# Minibinder design review: the ribosomal N-acetyltransferase YdaF

This site on YdaF, a ribosomal N-acetyltransferase from Actinomycetes, posed a mixed chemical problem. A binder had to cover nonpolar side chains on an N-terminal loop and a neighbouring helix while accommodating exposed backbone and charged residues among them. All structures and binding outcomes here were computed, and none was tested by experiment.

Target sequence: MKLQLIPADLRGHGLRLRVWRDNDVEPLLRGVTDPEYLRWNTHNAPVEDEAAVAELLRLRALGWARGEFATYCVTDESSGEVLGHVGLNSVDWPLRCARVGYWTLPEARGRGVAGHALELITRWAFDTVGLHRVELGHAVGHHVSCRVAERCGYRAEGTLRGAMFEAGRRDAFRDLHLHARLATDGGARE

Starting 63-residue minibinder: GRLSEDEIVKQIKDYLEKYGMDLLIKILGDDTLKKFAKENIENFNDGTTAQKVVQSLFLWLRQ

Predicted structure:
């Protein structure tokens, strides 16, 4: 039986995770052009303008349907304010494994948003999608991401040499620190 | 009873709209959704959930 990524509406910790929509262009553009985002998130080619963001939204919609990645807009449940992003990528269906990534808008930082969003998508990945393992990789030296991963029960597994691009360059590489959480891990945050 | 082609398309659209996937509806278009409904009509009945219909659509799209 093939597992699938079916969009859901995830709620908890004062957050709502929903699919990114056509009218989210402004917060998405701000997020993917933010200097802190660009410093640490170098996998994807740079996004330049609103037309590129619109294309990104189209690719995300298709990615959901094709089982290639899941992309959630993180919002404040009460106000609807866009706070950031959390998603799954690099889905390996035979191994039931994927990678998770996230970012927050500047105004949403320091409020626990990343950790809460990570917990919500992780529970969904295990309980609804049926994945066995979720990996979280970040640049060596990204201490905030390291702490978020650890607090959410993502155990450190090692350093992958030269496994991601340097910021602002696609001809130079830096090391990636890898964490993972398994579906069989207990309530790691309790 | 068996769902009609129109009911299958409506279930897909309603489900996708509910979860914010209006853009996917635009990308696929009515012709694609009707083709899916026609080719898969025998797999659905009035007890089939919209989630199951959309799951089937996504499998069909992955072919």
């Amino acid at each position: 039986m093939k597992l699938q990524l079916i969009p859901a509406d995830l709620r908890g910790h004062g957050l709502r995770l929903r699919v990114w929509r056509d009218n989210d262009v402004e917060p998405l553009l701000r997020g993917v052009t933010d200097p802190e985002y660009l410093r640490w998130n170098t996998h994807n080619a740079p996004v330049e303008d609103e037309a590129a963001v619109a294309e990104l939204l189209r690719l995300r919609a298709l990615g959901w349907a094709r089982g290639e990645f899941a992309t959630y807009c993180v919002t404040d449940e009460s106000s609807g304010e866009v706070l950031g992003h959390v998603g799954l990528n690099s889905v390996d269906w035979p191994l039931r494994c994927a990678r998770v990534g996230y970012w927050t808008l500047p105004e949403a930082r320091g409020r626990g948003v990343a950790g809460h969003a990570l917990e919500l998508i992780t529970r969904w990945a295990f309980d609804t999608v049926g994945l066995h393992r979720v990996e979280l990789g970040h640049a060596v030296g990204h201490h905030v991401s390291c702490r978020v991963a650890e607090r959410c029960g993502y155990r450190a597994e090692g350093t992958l040499r030269g496994a991601m691009f340097e910021a602002g360059r696609r001809d130079a590489f830096r090391d990636l620190h890898l964490h993972a959480r398994l579906a069989t891990d207990g309530g790691a945050r309790e | 009873g068996r769902l009609s082609e129109d009911e299958i398309v409506k279930q897909i659209k309603d489900y996708l709209e509910k979860y914010g996937m209006d853009l996917l509806i635009k990308i696929l278009g009515d012709d694609t959704l009707k083709k899916f409904a026609k080719e898969n009509i025998e797999n659905f009945n009035d007890g089939t959930t919209a989630q199951k219909v959309v799951q089937s659509l996504f499998l069909w799209l992955r072919q």

In the starting model, Tyr15 and Tyr19 of binder helix 1 lay along target Ile6, Pro7 and Ala8. Helix 2 supplied nonpolar contacts through Met21, Leu23, Leu24 and Ile27, plus a salt bridge from Lys26 to target Asp22. Helix 4 met the target's N-terminal loop through Gln55, Phe58, Leu59 and Arg62. Each candidate was made from, and compared with, the working design, meaning the best one up to that point.

## The contact faces of helices 2 and 4

When M21V was put into the binder, predicted affinity fell. Binder Met21 had nestled against target Pro7, Val19 and Trp64, and the valine variant could not be placed reliably on the target. A shorter, branched side chain probably could not reach across this nonpolar patch. The swap was dropped.

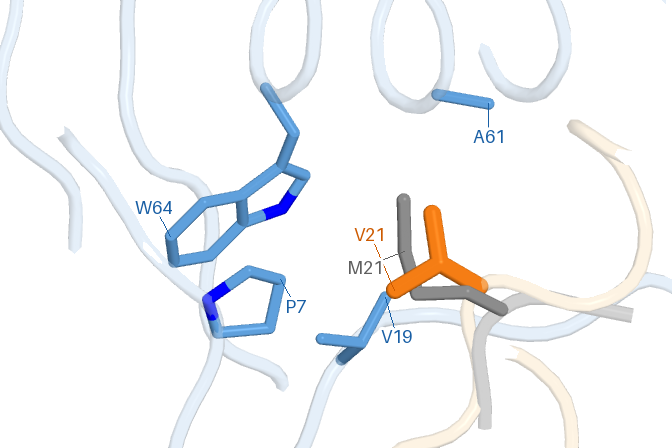
M21V beside target Pro7, Val19, Ala61 and Trp64, with the old side chain gray, the new one orange and target residues blue. Only one of the repeated predictions is pictured each time, with dashes for its possible hydrogen bonds; only those that persist from model to model count as bonds in the text.

With V54Y, F58M, L59F and R62D in helix 4, modelled binding suffered badly. Binder Val54 had made no steady contact, but Phe58 had covered target Ile6, Pro7 and Ala65, and Leu59 had met Lys2 and Gln4. Binder Arg62 had hydrogen-bonded to the backbone of target Leu3 and leaned on Arg66. Aspartate cannot replace arginine as a donor, though without a dependable model the loss could not be assigned to one swap.

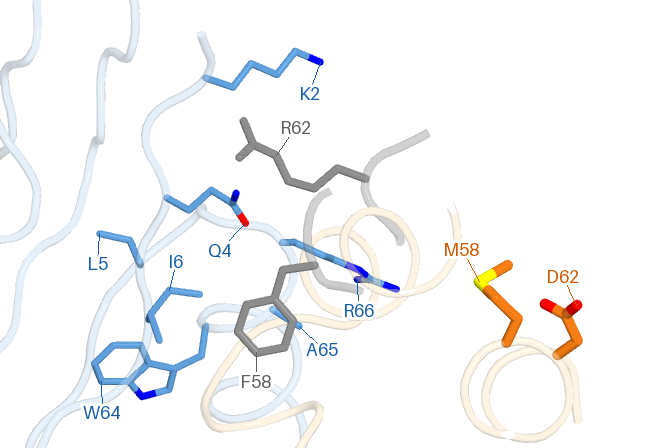
F58M and R62D laid onto the earlier pose, near target Gln4, Ile6, Ala65 and Arg66.

The L23F candidate was compared with the working design, and its predicted binding was judged worse. Binder Leu23 had rested against target Asp22 and Leu57. No convincing complex emerged with phenylalanine, whose rigid ring may have fitted this spot less well than a branched aliphatic chain.

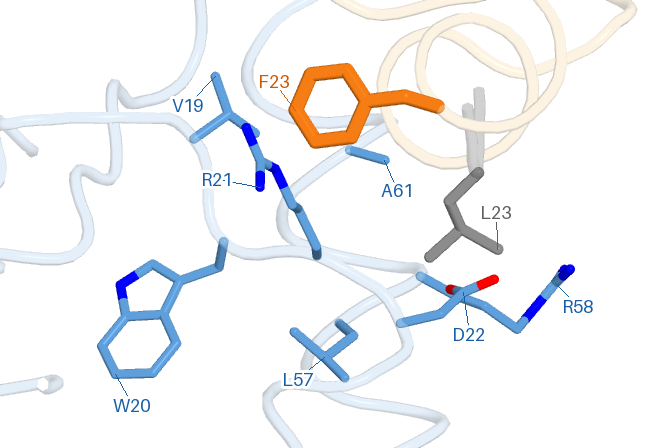
L23F laid onto the earlier pose, near target Asp22, Leu57, Arg58 and Ala61.

Predicted affinity for the candidate with R2K, M21L, Q51E and F58Y went down. Binder Arg2 and Gln51 had lacked steady target contacts, whereas Met21 and Phe58 had both touched target Pro7. Branching at one and an added hydroxyl at the other might have disturbed that shared packing, but the new placement was uncertain.

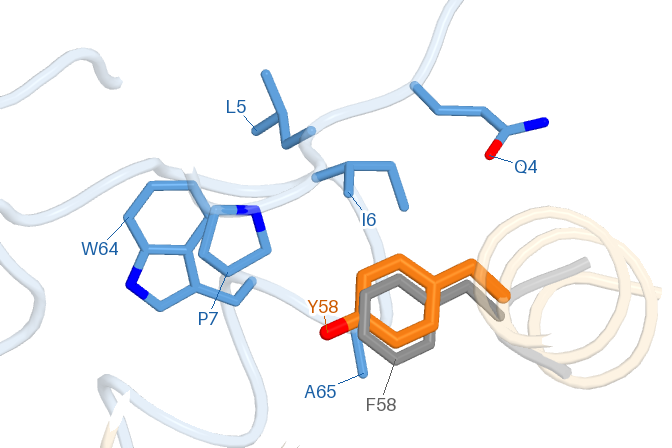
F58Y beside target Ile6, Pro7, Trp64 and Ala65.

When M21Y, I27Y and R62W went in together, computed affinity fell sharply. Bulky rings replaced the binder methionine near target Trp64, the isoleucine against target Arg58 and Leu62, and the arginine bonded to target Leu3. Crowding and a lost hydrogen bond were plausible causes, with no reliable structure to confirm either.

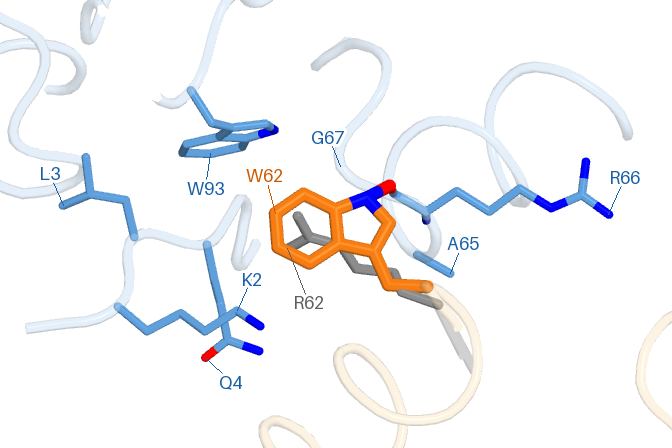
R62W beside target Leu3, Arg66 and Trp93.

With Y19R, I27R and F58Y, predicted binding suffered. Binder Tyr19 had covered target Pro7 and Ala8, and Ile27 had adjoined target Arg58, where another arginine might be repelled. The Phe58 swap also brought a hydroxyl to a nonpolar contact. The binding mode was unresolved, and the starting sequence remained the working design.

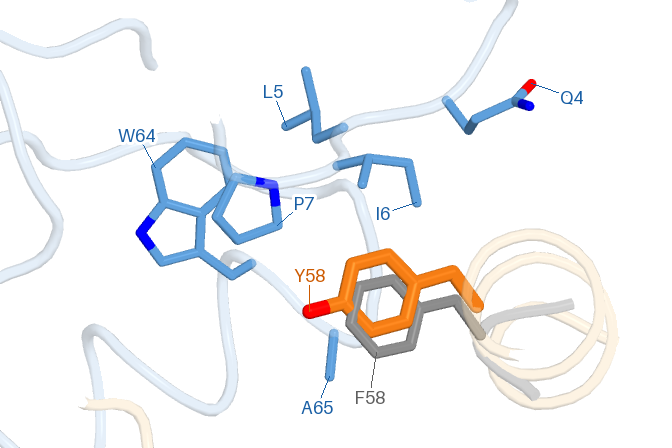
F58Y with target Gln4, Ile6, Pro7 and Trp64.

## Positions behind the contact faces

The I25L candidate was weighed against the working design, and its modelled binding was judged better. Neither isoleucine nor leucine at this helix 2 position touched the target steadily, so contacts did not explain the gain. A change in the binder's internal packing was one possibility. Leu25 was carried forward.

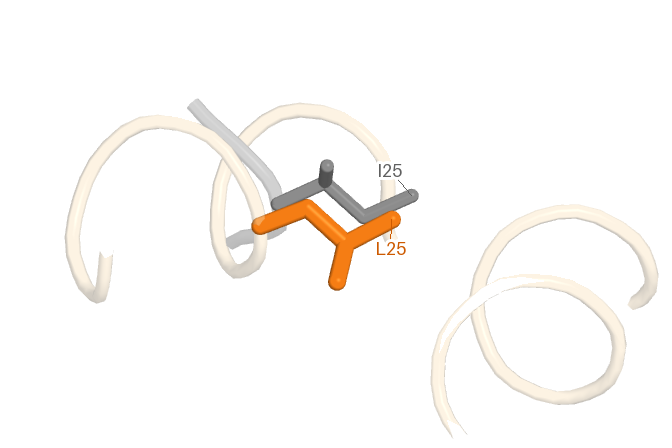
I25L in the binder, with no target residue close enough to be drawn.

Predicted affinity for the S56A candidate went down steeply. Binder Ser56, in helix 4, had no steady target contact, yet removing its hydroxyl left no trustworthy bound model. The interface offered no explanation, and serine stayed.

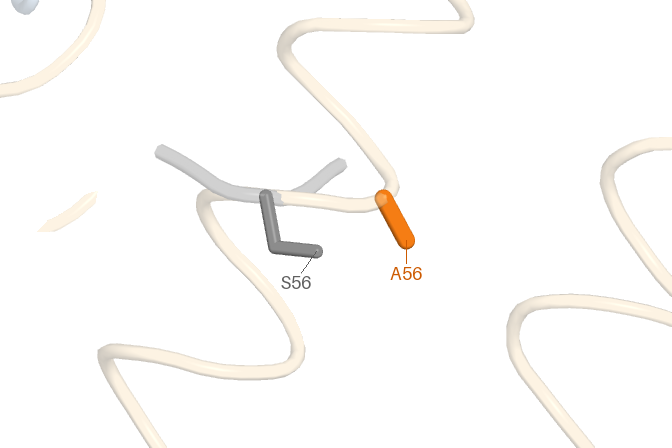
S56A laid onto the earlier pose, with no target residue close enough to be drawn.

## Packing against the target's helix and N-terminal loop

When L23G, I27W and Q55T were introduced, expected affinity fell a long way. In the working design, Leu23 touched target Asp22, Leu57, Arg58 and Ala61, Ile27 met Arg58 and Leu62, and Gln55 lay against Gln4 and Ile6. Glycine removed a side chain and tends to loosen helices, while tryptophan added bulk and threonine shortened the reach. Any of these could have contributed, as the complex was poorly defined.

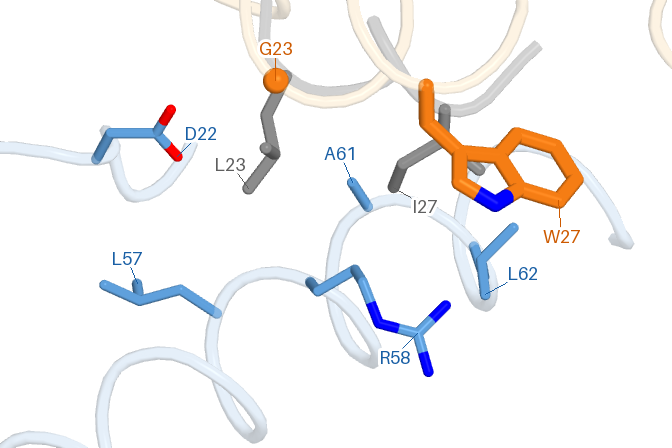
L23G and I27W beside target Asp22, Leu57, Arg58 and Leu62.

In the case of Y15F, V54L, Q55Y and L59A, computed binding suffered heavily. Binder Tyr15 and Gln55 had touched target Ile6, which Val54 only grazed, and Leu59 had rested on target Gln4. Reshaping these side chains together probably spoiled the fit to the loop, although the new contacts could not be established.

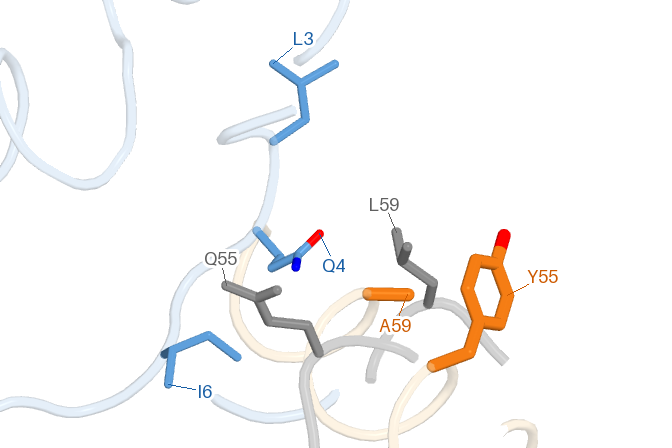
L59A and Q55Y laid onto the earlier pose, near target Leu3, Gln4 and Ile6.

The candidate with M21V, L23A and I27D was set against the working design, and its predicted binding was judged far worse. It shortened two nonpolar contact residues on helix 2 and put a carboxylate where isoleucine had met target Arg58 and Leu62. No credible complex resulted, suggesting that any attraction to the arginine could not repay the lost packing.

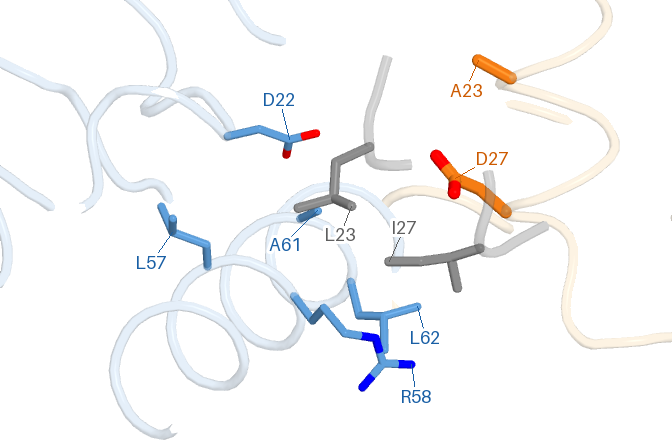
I27D and L23A laid onto the earlier pose, near target Leu57, Arg58 and Leu62.

Predicted affinity for the candidate with M21L, L23F, Q55K and S56A dropped greatly. The first three swaps altered residues that had touched target Trp64, Leu57 and Ile6, respectively, and the binder's placement became uncertain. L23F and S56A had each fared poorly alone, so this result said little about the other two.

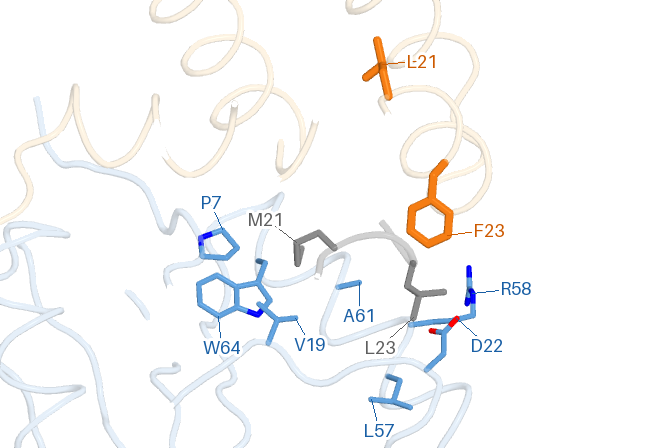
L23F and M21L laid onto the earlier pose, near target Pro7, Val19, Leu57 and Trp64.

When Y19H, I27K and L61F were put into the binder, modelled affinity fell markedly. Histidine offered target Pro7 and Ala8 a smaller ring, lysine brought positive charge toward target Arg58, and phenylalanine enlarged a residue that had only brushed target Ala65. With no firm bound structure, each remained a possible cause.

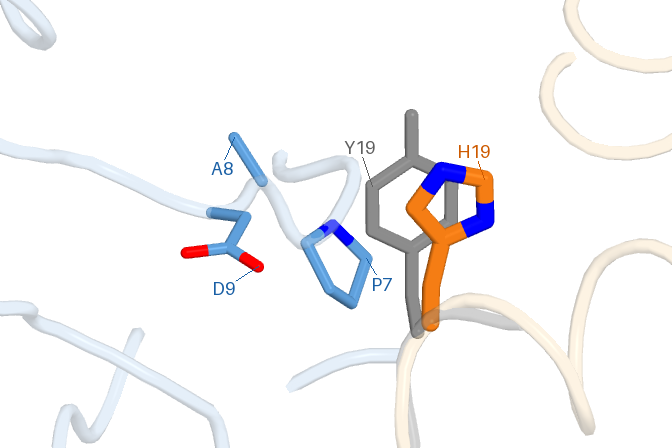
Y19H laid onto the earlier pose, near target Pro7, Ala8 and Asp9.

With M21F, D46E and F58Y, predicted binding suffered severely. Binder Asp46 sat in a loop without steady target contact. Suspicion therefore fell on the enlarged side chains at positions 21 and 58, around target Pro7, though the model was too uncertain to show a clash. The working design still carried only I25L.

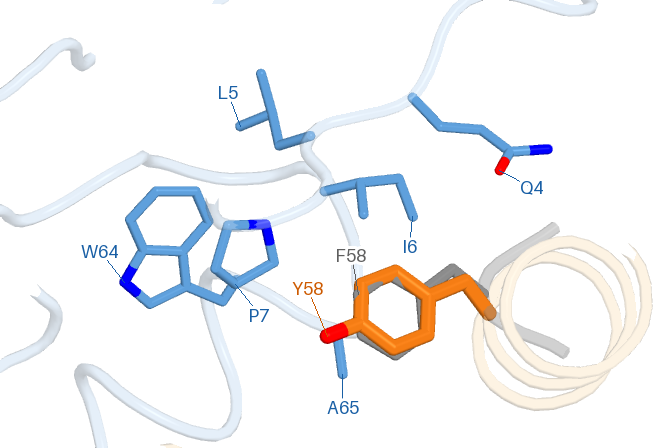
F58Y near target Ile6, Pro7, Trp64 and Ala65.

## The polar edges of the site

The candidate with D22E, L23I and Q55R was compared with the working design, and its predicted binding was judged far better. Binder position 22 made no steady contact before or after. Ile23 kept leucine's target partners and added Arg21. Binder Arg55 gave up glutamine's packing on target Gln4, stayed against Ile6 and gained a hydrogen bond to the backbone of Lys2. Arginine's reach and isoleucine's shape may both have helped, but neither was tested alone. All three swaps were kept.

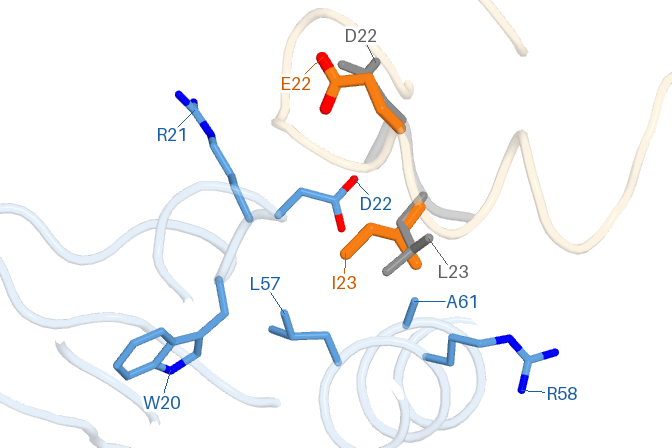
L23I and D22E in the binder, beside target Arg21, Asp22, Leu57 and Arg58.

Predicted affinity for the candidate with V9I, K26D, K34R and K52E went up. Binder positions 9, 34 and 52 had no steady target contact in either form. K26D removed the salt bridge to target Asp22, and a hydrogen bond from binder Arg62 to target Gln4 also disappeared. The contacts thus did not explain the gain, which might have reflected the binder's fold or overall charge. All four swaps were retained.

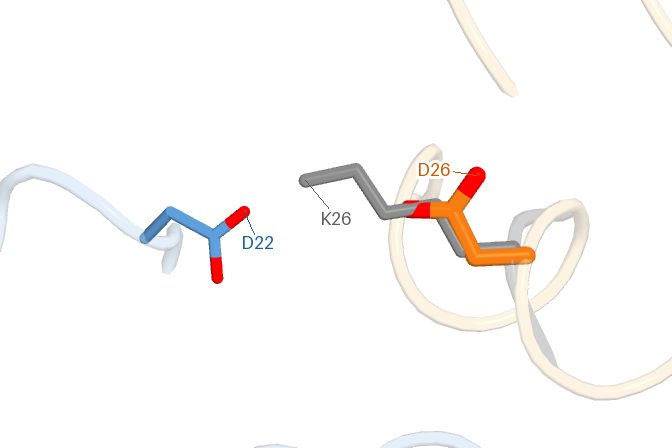
K26D in the binder, with target Asp22.

## The assembled interface

That last candidate was the best overall, with a confidently modelled interface and far better predicted binding than the start. It carried V9I, D22E, L23I, I25L, K26D, K34R, K52E and Q55R.

Final sequence: GRLSEDEIIKQIKDYLEKYGMEILLDILGDDTLRKFAKENIENFNDGTTAQEVVRSLFLWLRQ

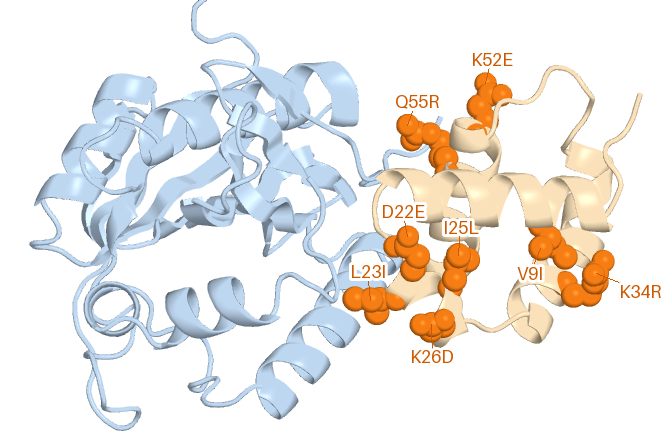
The final complex, with the target pale blue, the binder pale orange and side chains that differ from the start as orange spheres.

The predictions favored a closely fitted nonpolar centre, with flexible binder Met21 and aromatic Phe58 against target Pro7 and Trp64. Medium-sized aliphatic side chains at binder positions 23, 24 and 27 covered the target helix between Leu57 and Ala65. Binder Tyr15 and Tyr19 followed the loop from Ile6 to Asp9, and Leu59 covered target Lys2 and Gln4. Long hydrogen-bond donors suited the edges, where binder Tyr15, Arg55 and Arg62 engaged the backbone of target Pro7, Lys2 and Leu3, respectively. Away from the target, leucine was preferred at binder position 25 and serine at 56, while the salt bridge from position 26 was dispensable.

Single swaps argued against valine at binder position 21, phenylalanine at 23 and alanine at 56. The predictions also disfavored aromatic or charged residues at 27 and the tested replacements of Tyr19, Phe58, Leu59 and Arg62, though those cautions rested only on combined swaps.